User: I'd like to learn what makes a small protein bind a given target well, by following one design through successive mutations. The target is spermidine N(1)-acetyltransferase from Vibrio, the enzyme that transfers an acetyl group to spermidine.
Target sequence: MIIGKRIKLEELNADMVSDTYVAWLNDPKVNKYLESRYVSHTMETCKDFVQSVQDDENSVMFAIFELESGTHIGNVKLAEINRRYKRAEIGILIGDQNVWGRGYAREAIQLLEEYAKSQLSLRRITAGCYDCNERSVSLFESMGYKREGVFVEHFIFEGRYVDSIRMGKLI
Starting binder, 68 residues: MSADEFFRALLREARRMRREMRSYEDFKRAARRKLREASGGDSEIYEEYEKVREKVAIIFLLLWQSAA

Computed backbone of the complex, before any changes:
Amino acid sequence: MIIGKRIKLEELNADMVSDTYVAWLNDPKVNKYLESRYVSHTMETCKDFVQSVQDDENSVMFAIFELESGTHIGNVKLAEINRRYKRAEIGILIGDQNVWGRGYAREAIQLLEEYAKSQLSLRRITAGCYDCNERSVSLFESMGYKREGVFVEHFIFEGRYVDSIRMGKLI
Amino acid sequence: MSADEFFRALLREARRMRREMRSYEDFKRAARRKLREASGGDSEIYEEYEKVREKVAIIFLLLWQSAA
Repeated sequence: MIIGKRIKLEELNADMVSDTYVAWLNDPKVNKYLESRYVSHTMETCKDFVQSVQDDENSVMFAIFELESGTHIGNVKLAEINRRYKRAEIGILIGDQNVWGRGYAREAIQLLEEYAKSQLSLRRITAGCYDCNERSVSLFESMGYKREGVFVEHFIFEGRYVDSIRMGKLI
Repeated sequence: MSADEFFRALLREARRMRREMRSYEDFKRAARRKLREASGGDSEIYEEYEKVREKVAIIFLLLWQSAA
């Protein structure tokens, strides 16, 4: 359990998958820039995914809870943990639209960076964003992530090909 | 092979392909190939393993959940 100023991070388990959690993944406003928007999600498939992450030694995923309300507002993860090269990829979803724009994503990323460094001895964190996801690109840049490359026309978004912006930070 | 063994094998493939930045279309092709090989022409096994393939395909898409 990782406690910050306004949020805490707890390792995600299947019991934390609620109807609200499932609704995040099915809400077109929330899943707009996620590859998972291509399918409908259910309680069963969401729990299956969480179990698969718990069973993957190269991933760790946390539920983000707002401290004041106790509300589960999103998730943050490290994936593709490479212990030889001391790096991982970060992913984040703030599912609760009511808390967007309040700095919770920034705090969650900061906490996970600290965990990655102190508990996992990682040196480098990467992230990937659709080029059209300007809010997310700006967030990572403001946190010291640098653009390292582009996967040209790597995804499709609203009927057109979009780039994947590849970003990284030495932590 | 059992359905559980098929699930684990296909999940290993999904993680490898995500690590290699392979597309969802590439994964779907590989998964259908593994399904046909594992079912061996048995229609009941095919139908059972198709449910596993669908589950892993959803997991593959969720592996791409990066910055939002």
Where does the binder sit, and what holds it there?

Expert: It uses two helices and its C-terminal tail. On helix 1, binder Arg15 pairs with target Asp56 and hydrogen-bonds to the backbone of target Ser52, while Arg18 and Arg19 pair with target Glu89 and Glu80. Met21, just after that helix, rests against target Phe151. On helix 3, Lys55 pairs with target Asp48, and Ile58, Ile59, Leu61 and Leu62 cover a patch that includes target Val39, Thr45, Phe49 and Ser36. Trp64 lies against target Glu35, His154 and Phe155. The tail, residues 65 to 68, runs beside target Ile92 and Leu93.

Both structures and outcomes here are computed, not measured: each binding change reflects how a structure prediction model scores that variant's interface. Every round is compared with the reference, the best design so far, and its mutations are kept only if they are predicted to beat it.

User: The first round is Arg33Glu + Leu63Met. Arg33 is on helix 2 and Leu63 on helix 3. What happens?

Expert: Predicted binding is improved, so both mutations join the reference. The contacts don't say why: residue 33 has no steady target contact before or after, and residue 63 only grazes target Phe49 and Lys77 in either form. Nearby, Ile59 gains target Asp48 and Ser52, while the tail loses some contact with Leu93 and Ile92.

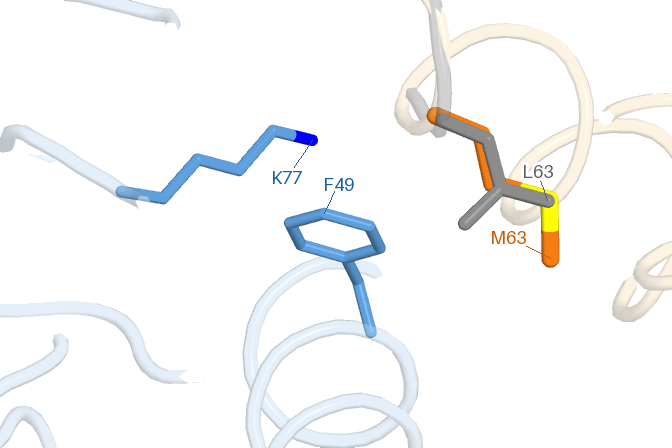
Leu63Met, with the old side chain in gray, the new one in orange and target Phe49 and Lys77 in blue. Only one of the repeated predictions is pictured each time, with dashes for its possible hydrogen bonds; the text counts only contacts that most of the models share.

User: Now the tail: Gln65Asp + Ala68Asn. Gln65 lightly touches several target residues, and Ala68 sits near target Ile92 and Asn133.

Expert: Predicted binding is essentially unchanged, so the reference stays as it was. Asp65 does gain hydrogen bonds, to target Ser36 and to the backbone of Glu35 and Ser36, and Asn68 pairs through its backbone with Gly128. Losses elsewhere, such as Leu62 leaving target Leu25, may offset these.

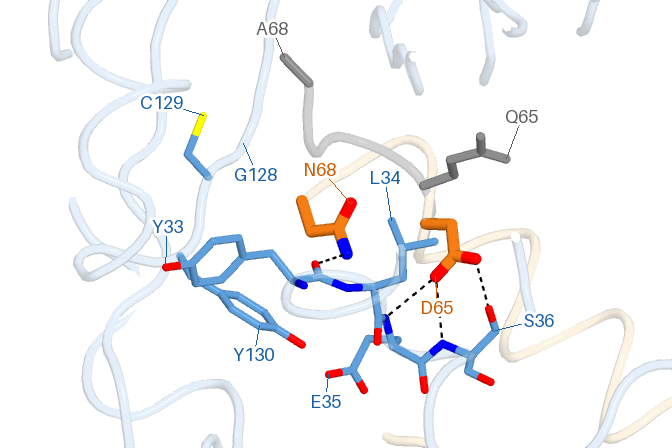
Gln65Asp and Ala68Asn, near target Leu34, Glu35, Ser36, Gly128 and Tyr130.

User: On helix 3, what about Lys55Tyr + Leu61Gln? Lys55 pairs with target Asp48, and Leu61 packs against target Glu35, Ser36 and Val39.

Expert: This pair is expected to hurt binding badly; the model no longer places the binder with confidence, so there are no new contacts to read. One likely factor is that tyrosine lacks the positive charge that lysine offers Asp48, but Leu61Gln could matter as much.

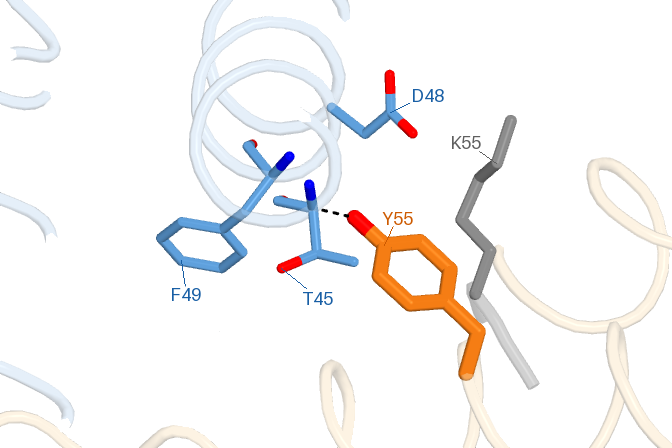
Lys55Tyr, beside target Thr45, Asp48 and Phe49.

User: Lys55Tyr comes back with a different partner, Met21Ile. Met21 packs on target Phe151 and its backbone hydrogen-bonds to target His154.

Expert: Predicted binding is again much reduced, and again the pose is lost. Lys55Tyr is common to both failures, which raises suspicion about losing that charge, though neither round tests it alone.

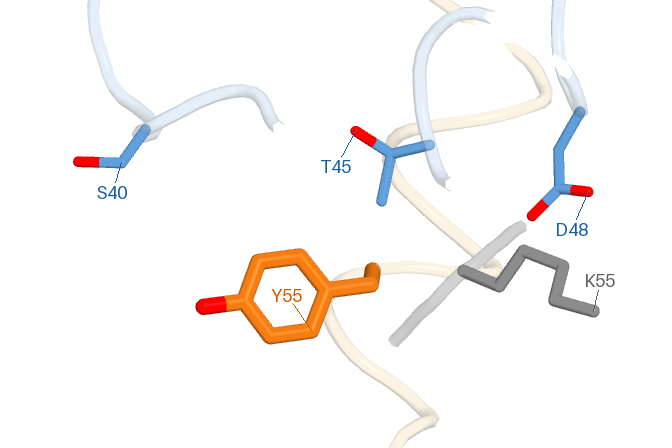
Lys55Tyr laid onto the earlier design's pose, near target Ser40, Thr45 and Asp48.

User: Next is Trp64Leu + Gln65Asp, at the end of helix 3 and the start of the tail. Trp64 packs on target Glu35 and Phe155.

Expert: The pair is predicted to improve binding, and both mutations are carried forward. Leu64 keeps Glu35 but gives up Phe155. Asp65 hydrogen-bonds to target Ser36 and to the backbone of Glu35 and Ser36, while its own backbone bonds to Lys77. A small acidic side chain seems to suit this polar spot, but the gain belongs to the pair, since Gln65Asp made no difference alongside Ala68Asn.

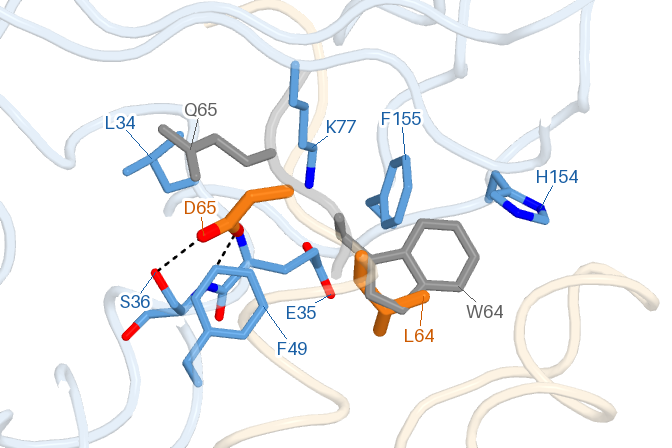
Trp64Leu and Gln65Asp, with target Glu35, Ser36, Lys77 and Phe155 among the residues drawn.

User: Then Arg15Ile + Leu61His, one on each main helix.

Expert: Predicted binding is far weaker, and the reference holds. Ile15 loses both the salt bridge to target Asp56 and the hydrogen bond to the backbone of Ser52, as an uncharged, nonpolar side chain must. His61 keeps Ser36 and Val39 but lets go of Glu35. The two effects can't be separated.

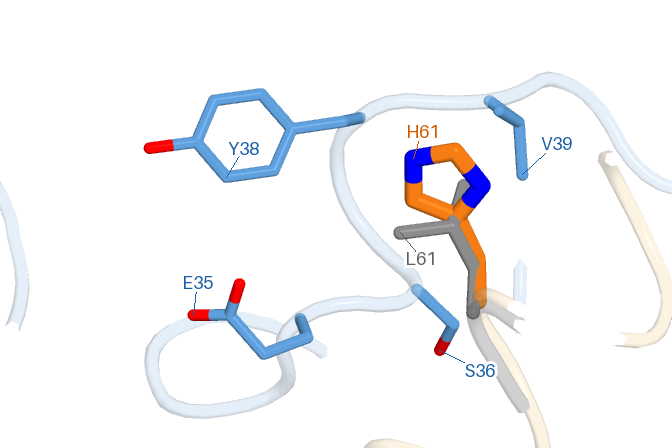
Leu61His, facing target Glu35, Ser36, Tyr38 and Val39.

User: How about Phe7Tyr + Ala68Asn? Phe7, on helix 1, has no steady target contact; Ala68 now packs on target Leu34 and bonds through its backbone to Ile92 and Asn133.

Expert: No real change is predicted, and the reference is kept. Tyr7 merely brushes target Ser52. Asn68 loses those backbone bonds and only skims Leu34, yet the prediction hardly moves, which suggests that the tail's tip matters little.

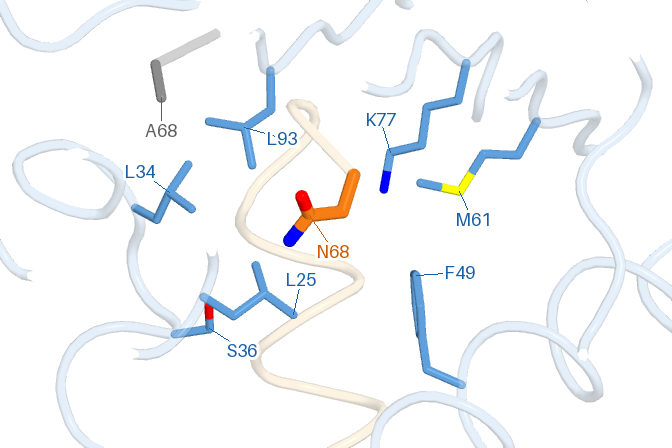
Ala68Asn, with the old binder laid onto the new pose, near target Leu34, Ser36, Lys77 and Leu93.

User: Leu64Gln + Ala67Pro is next. Leu64 packs on target Glu35 and Ala67 on target Phe140.

Expert: The pair is predicted to impair binding, so neither mutation is kept. The contacts don't explain it: Gln64 still packs on Glu35, and Pro67 keeps Phe140 while adding target Gly91 and Cys129.

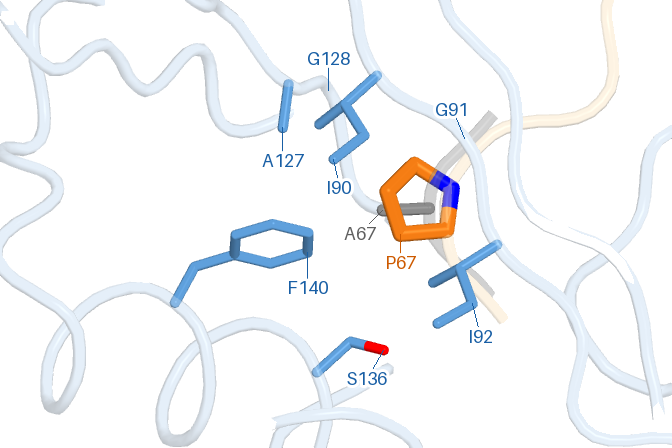
Ala67Pro, among target Gly91, Ile92, Gly128 and Phe140.

User: Arg15 changes again, in Arg15Leu + Leu64Arg.

Expert: A large drop in predicted binding follows, and the reference stands. Leu15 only grazes target Asp56 and Glu80, and without a charge it can't replace arginine's salt bridge. Arg64 still packs on Glu35, but the tail loses its contacts with target Phe140 and Leu34.

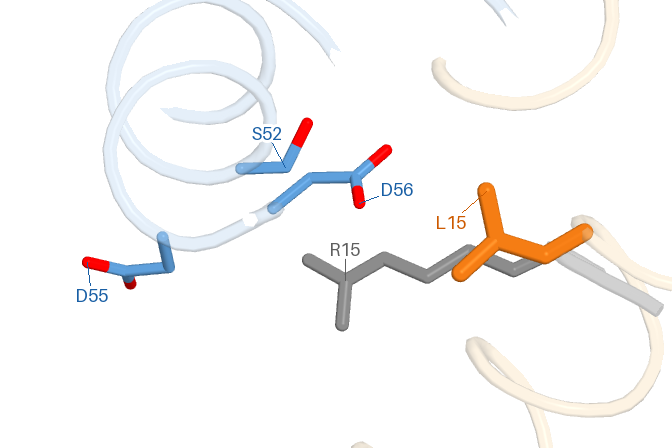
Arg15Leu, beside target Ser52, Asp55 and Asp56.

User: Now Arg18Gln + Ala67Asn. Arg18 packs on target Glu80 and forms a salt bridge with Glu89.

Expert: Predicted binding is reduced, and the reference doesn't change. Gln18 still packs on Glu80 but, being neutral, can't pair with Glu89. Asn67 exchanges its packing on target Phe140 for light touches on several residues. Either mutation could be responsible.

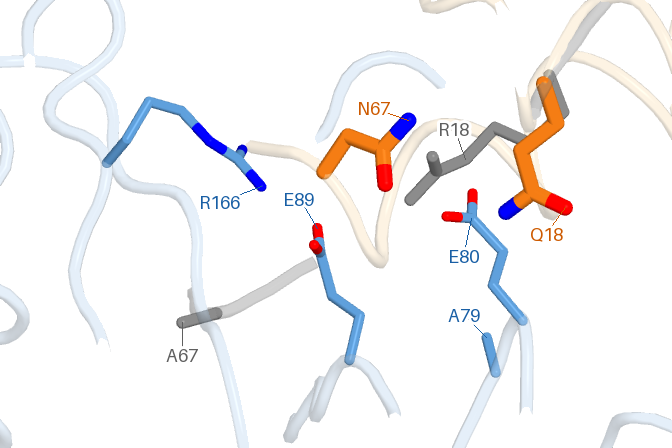
Arg18Gln and Ala67Asn, with the old binder laid onto the new pose, near target Ala79, Glu80, Glu89 and Arg166.

User: Two helix 3 residues come next: Ile59Arg + Leu62Tyr. Ile59 packs on target Asp48, Phe49 and Ser52; Leu62 packs on Ser36, His41 and Phe49.

Expert: These are expected to hurt binding severely, and they are dropped. Arg59 keeps only Ser52, whereas Tyr62 holds its old contacts and adds Leu25 and a hydrogen bond to His41. That makes the charged residue beside Phe49 the likelier problem, though the round doesn't prove it.

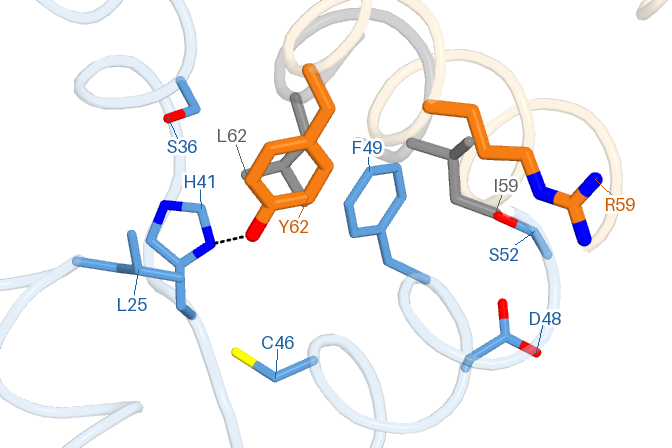
Ile59Arg and Leu62Tyr, with target His41, Asp48, Phe49 and Ser52 among the residues drawn.

User: What if Arg15 keeps its positive charge, as in Arg15Lys + Leu61Asp?

Expert: Predicted binding still falls steeply, and the reference is unchanged. Lys15 packs on target Asp56, but the salt bridge and the hydrogen bond to Ser52's backbone are gone. Asp61 brings a negative charge close to target Glu35, where repulsion probably counts against it.

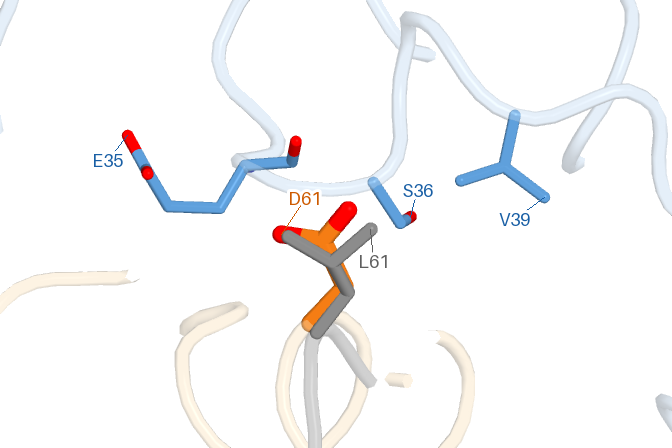
Leu61Asp, close to target Glu35, Ser36 and Val39.

User: Arg19Asn + Asp65Leu? Arg19 only grazes target Glu80 in the reference.

Expert: Predicted binding is much reduced, so Asp65 remains. Leu65 still packs on target Leu34 but loses every hydrogen bond Asp65 made, and its nonpolar side chain can't form any. Asn19 actually packs on Glu80, so contact loss there doesn't explain the drop.

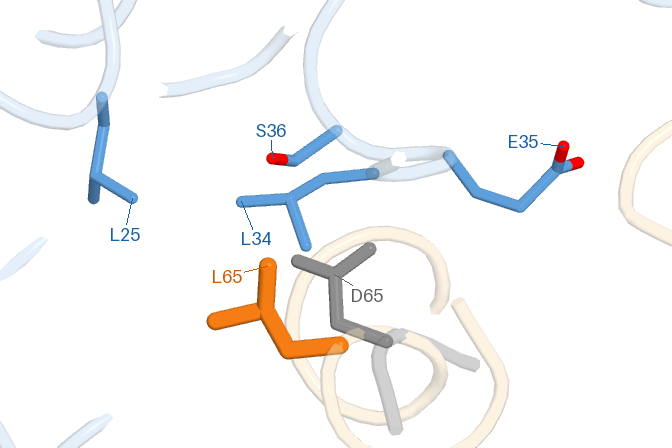
Asp65Leu, near target Leu25, Leu34, Glu35 and Ser36.

User: Leu61 could also take an aromatic residue: Arg18Met + Leu61Phe.

Expert: Binding is predicted to be far weaker, and the reference is retained. Phe61 keeps all of leucine's contacts and adds target Tyr38, so the contacts don't fault it directly. Met18, having no charge, loses the salt bridge with Glu89.

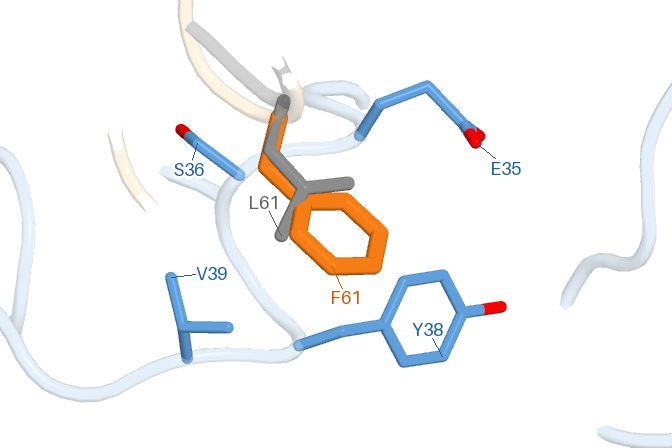
Leu61Phe in the Arg18Met background, facing target Glu35, Ser36, Tyr38 and Val39.

User: And Leu61Phe with Arg19Asn instead?

Expert: That is also predicted to impair binding greatly, and neither mutation is adopted. Phe61 makes the same contacts as before. Here Arg18 gains a salt bridge with target Glu80, while Met21 loses Phe151 and Ile59 loses Ser52. Phenylalanine's extra bulk may disturb its neighbors, but that is only an inference.

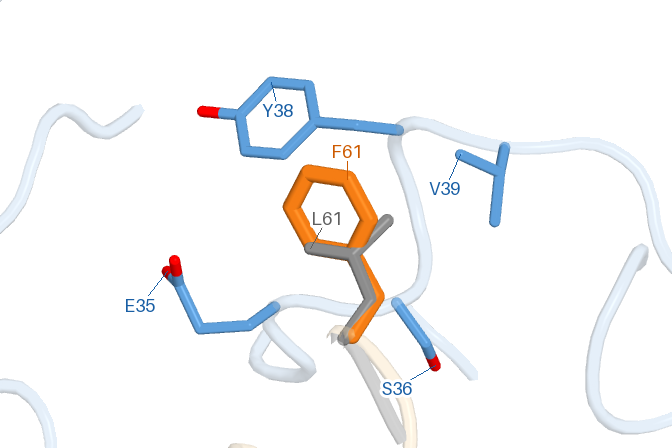
Leu61Phe in the Arg19Asn background, facing target Glu35, Ser36, Tyr38 and Val39.

User: On helix 1, consider Leu11Asn + Arg15His. Leu11 packs on target Ser52.

Expert: Predicted binding is reduced, though less drastically than in the other Arg15 rounds, and the reference stays. Asn11 loses its steady contact. His15 packs on Asp56 without the salt bridge or the bond to Ser52's backbone, perhaps because it is shorter than arginine.

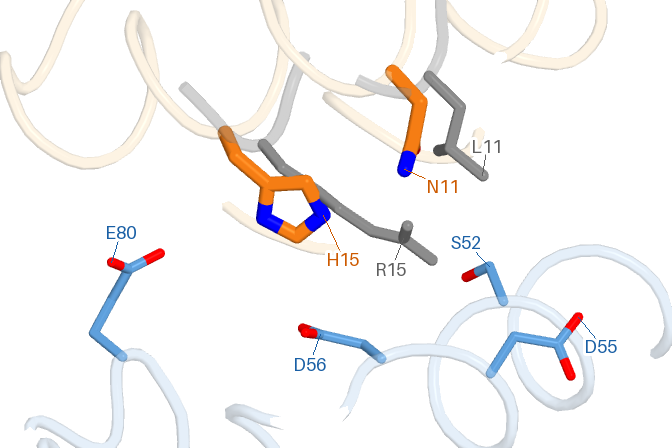
Leu11Asn and Arg15His, near target Ser52, Asp55, Asp56 and Glu80.

User: Arg18Leu + Asp65Tyr?

Expert: Predicted binding collapses, with no reliable placement of the binder, and the reference is untouched. Leucine removes the charge facing Glu89, and tyrosine puts a bulky ring where a small acid fits. Either may contribute.

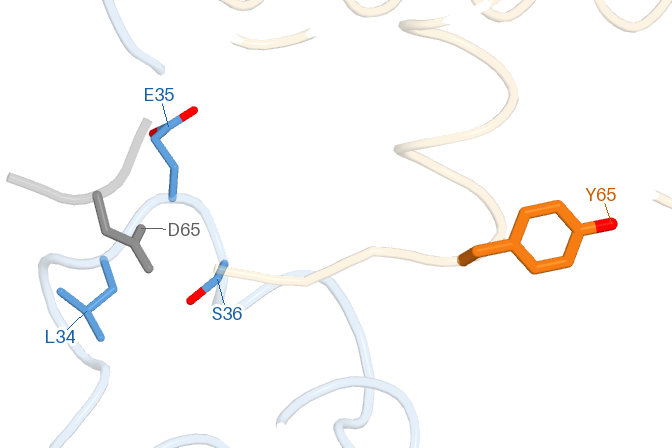
Asp65Tyr laid onto the earlier design's pose, near target Leu34, Glu35 and Ser36.

User: What about Met21Asp + Asp65Met?

Expert: The pair is expected to hurt binding greatly, so it isn't kept. Asp21 loses target Phe151, an aromatic surface that a charged side chain suits poorly. Met65 shifts to target Lys77 and Gly91, giving up Asp65's hydrogen bonds.

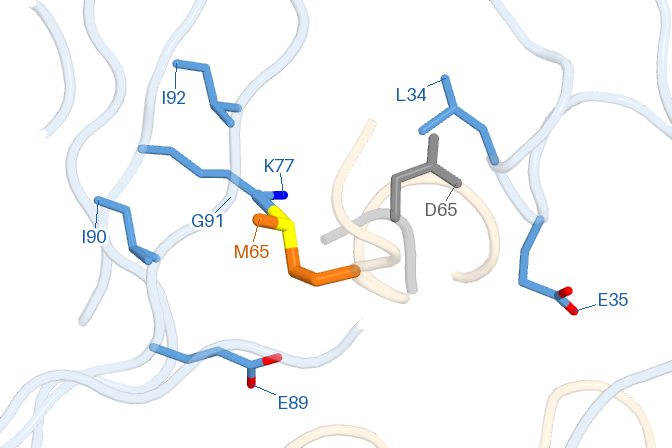
Asp65Met, with target Leu34, Glu35, Lys77 and Gly91 among the residues drawn.

User: So which design comes out on top?

Expert: The reference set by Trp64Leu + Gln65Asp is the overall best. It carries Arg33Glu, Leu63Met, Trp64Leu and Gln65Asp, and its predicted binding is far better than the starting design's.
Final binder sequence: MSADEFFRALLREARRMRREMRSYEDFKRAAREKLREASGGDSEIYEEYEKVREKVAIIFLLMLDSAA

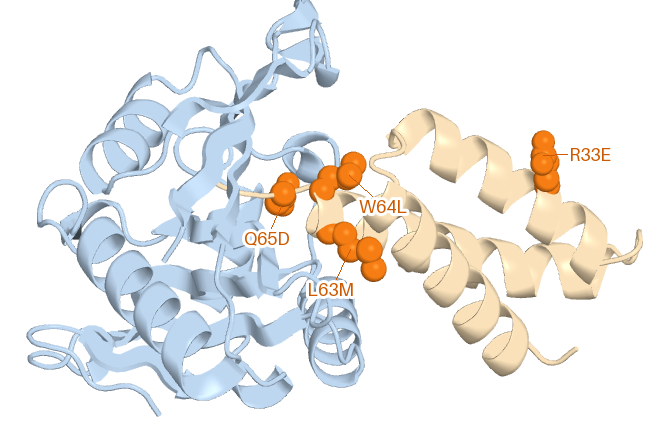
The whole final complex, with the target in pale blue, the binder in pale orange and the side chains that differ from the start as orange spheres.

User: What does this target want from a binder?

Expert: The predictions favor positive charge facing its acidic residues. Arg15 suits target Asp56 and Ser52: isoleucine, leucine, lysine and histidine all appear in weaker pairs, so charge alone may not be enough. Arg18 opposite Glu89 and Lys55 opposite Asp48 follow the same pattern. Arg19 is less clear, because its asparagine swaps always came with another suspect mutation.

Between these charges, the target favors medium-sized nonpolar side chains. Leu61 looks especially demanding, as glutamine, histidine, aspartate and phenylalanine all sit in strongly weakened pairs. Ile59 and Leu62 cover target Phe49, where an added charge looks risky. Ile58 packs on target Val39 and Thr45 but was never varied. Met21 against Phe151 also seems worth keeping.

At the start of the tail, a small acid at position 65 fits target Ser36 and its surroundings; leucine, tyrosine and methionine there all coincide with large predicted losses. Leu64 and Ala67 are best left alone on this evidence, while position 68 tolerates asparagine.

What to avoid, then, is negative charge near target Glu35, neutral replacements for the pairing arginines and lysine, and bulk at positions 61 and 65. Because mutations came in pairs, these are leanings rather than proofs, and whether any of these designs really binds remains unknown.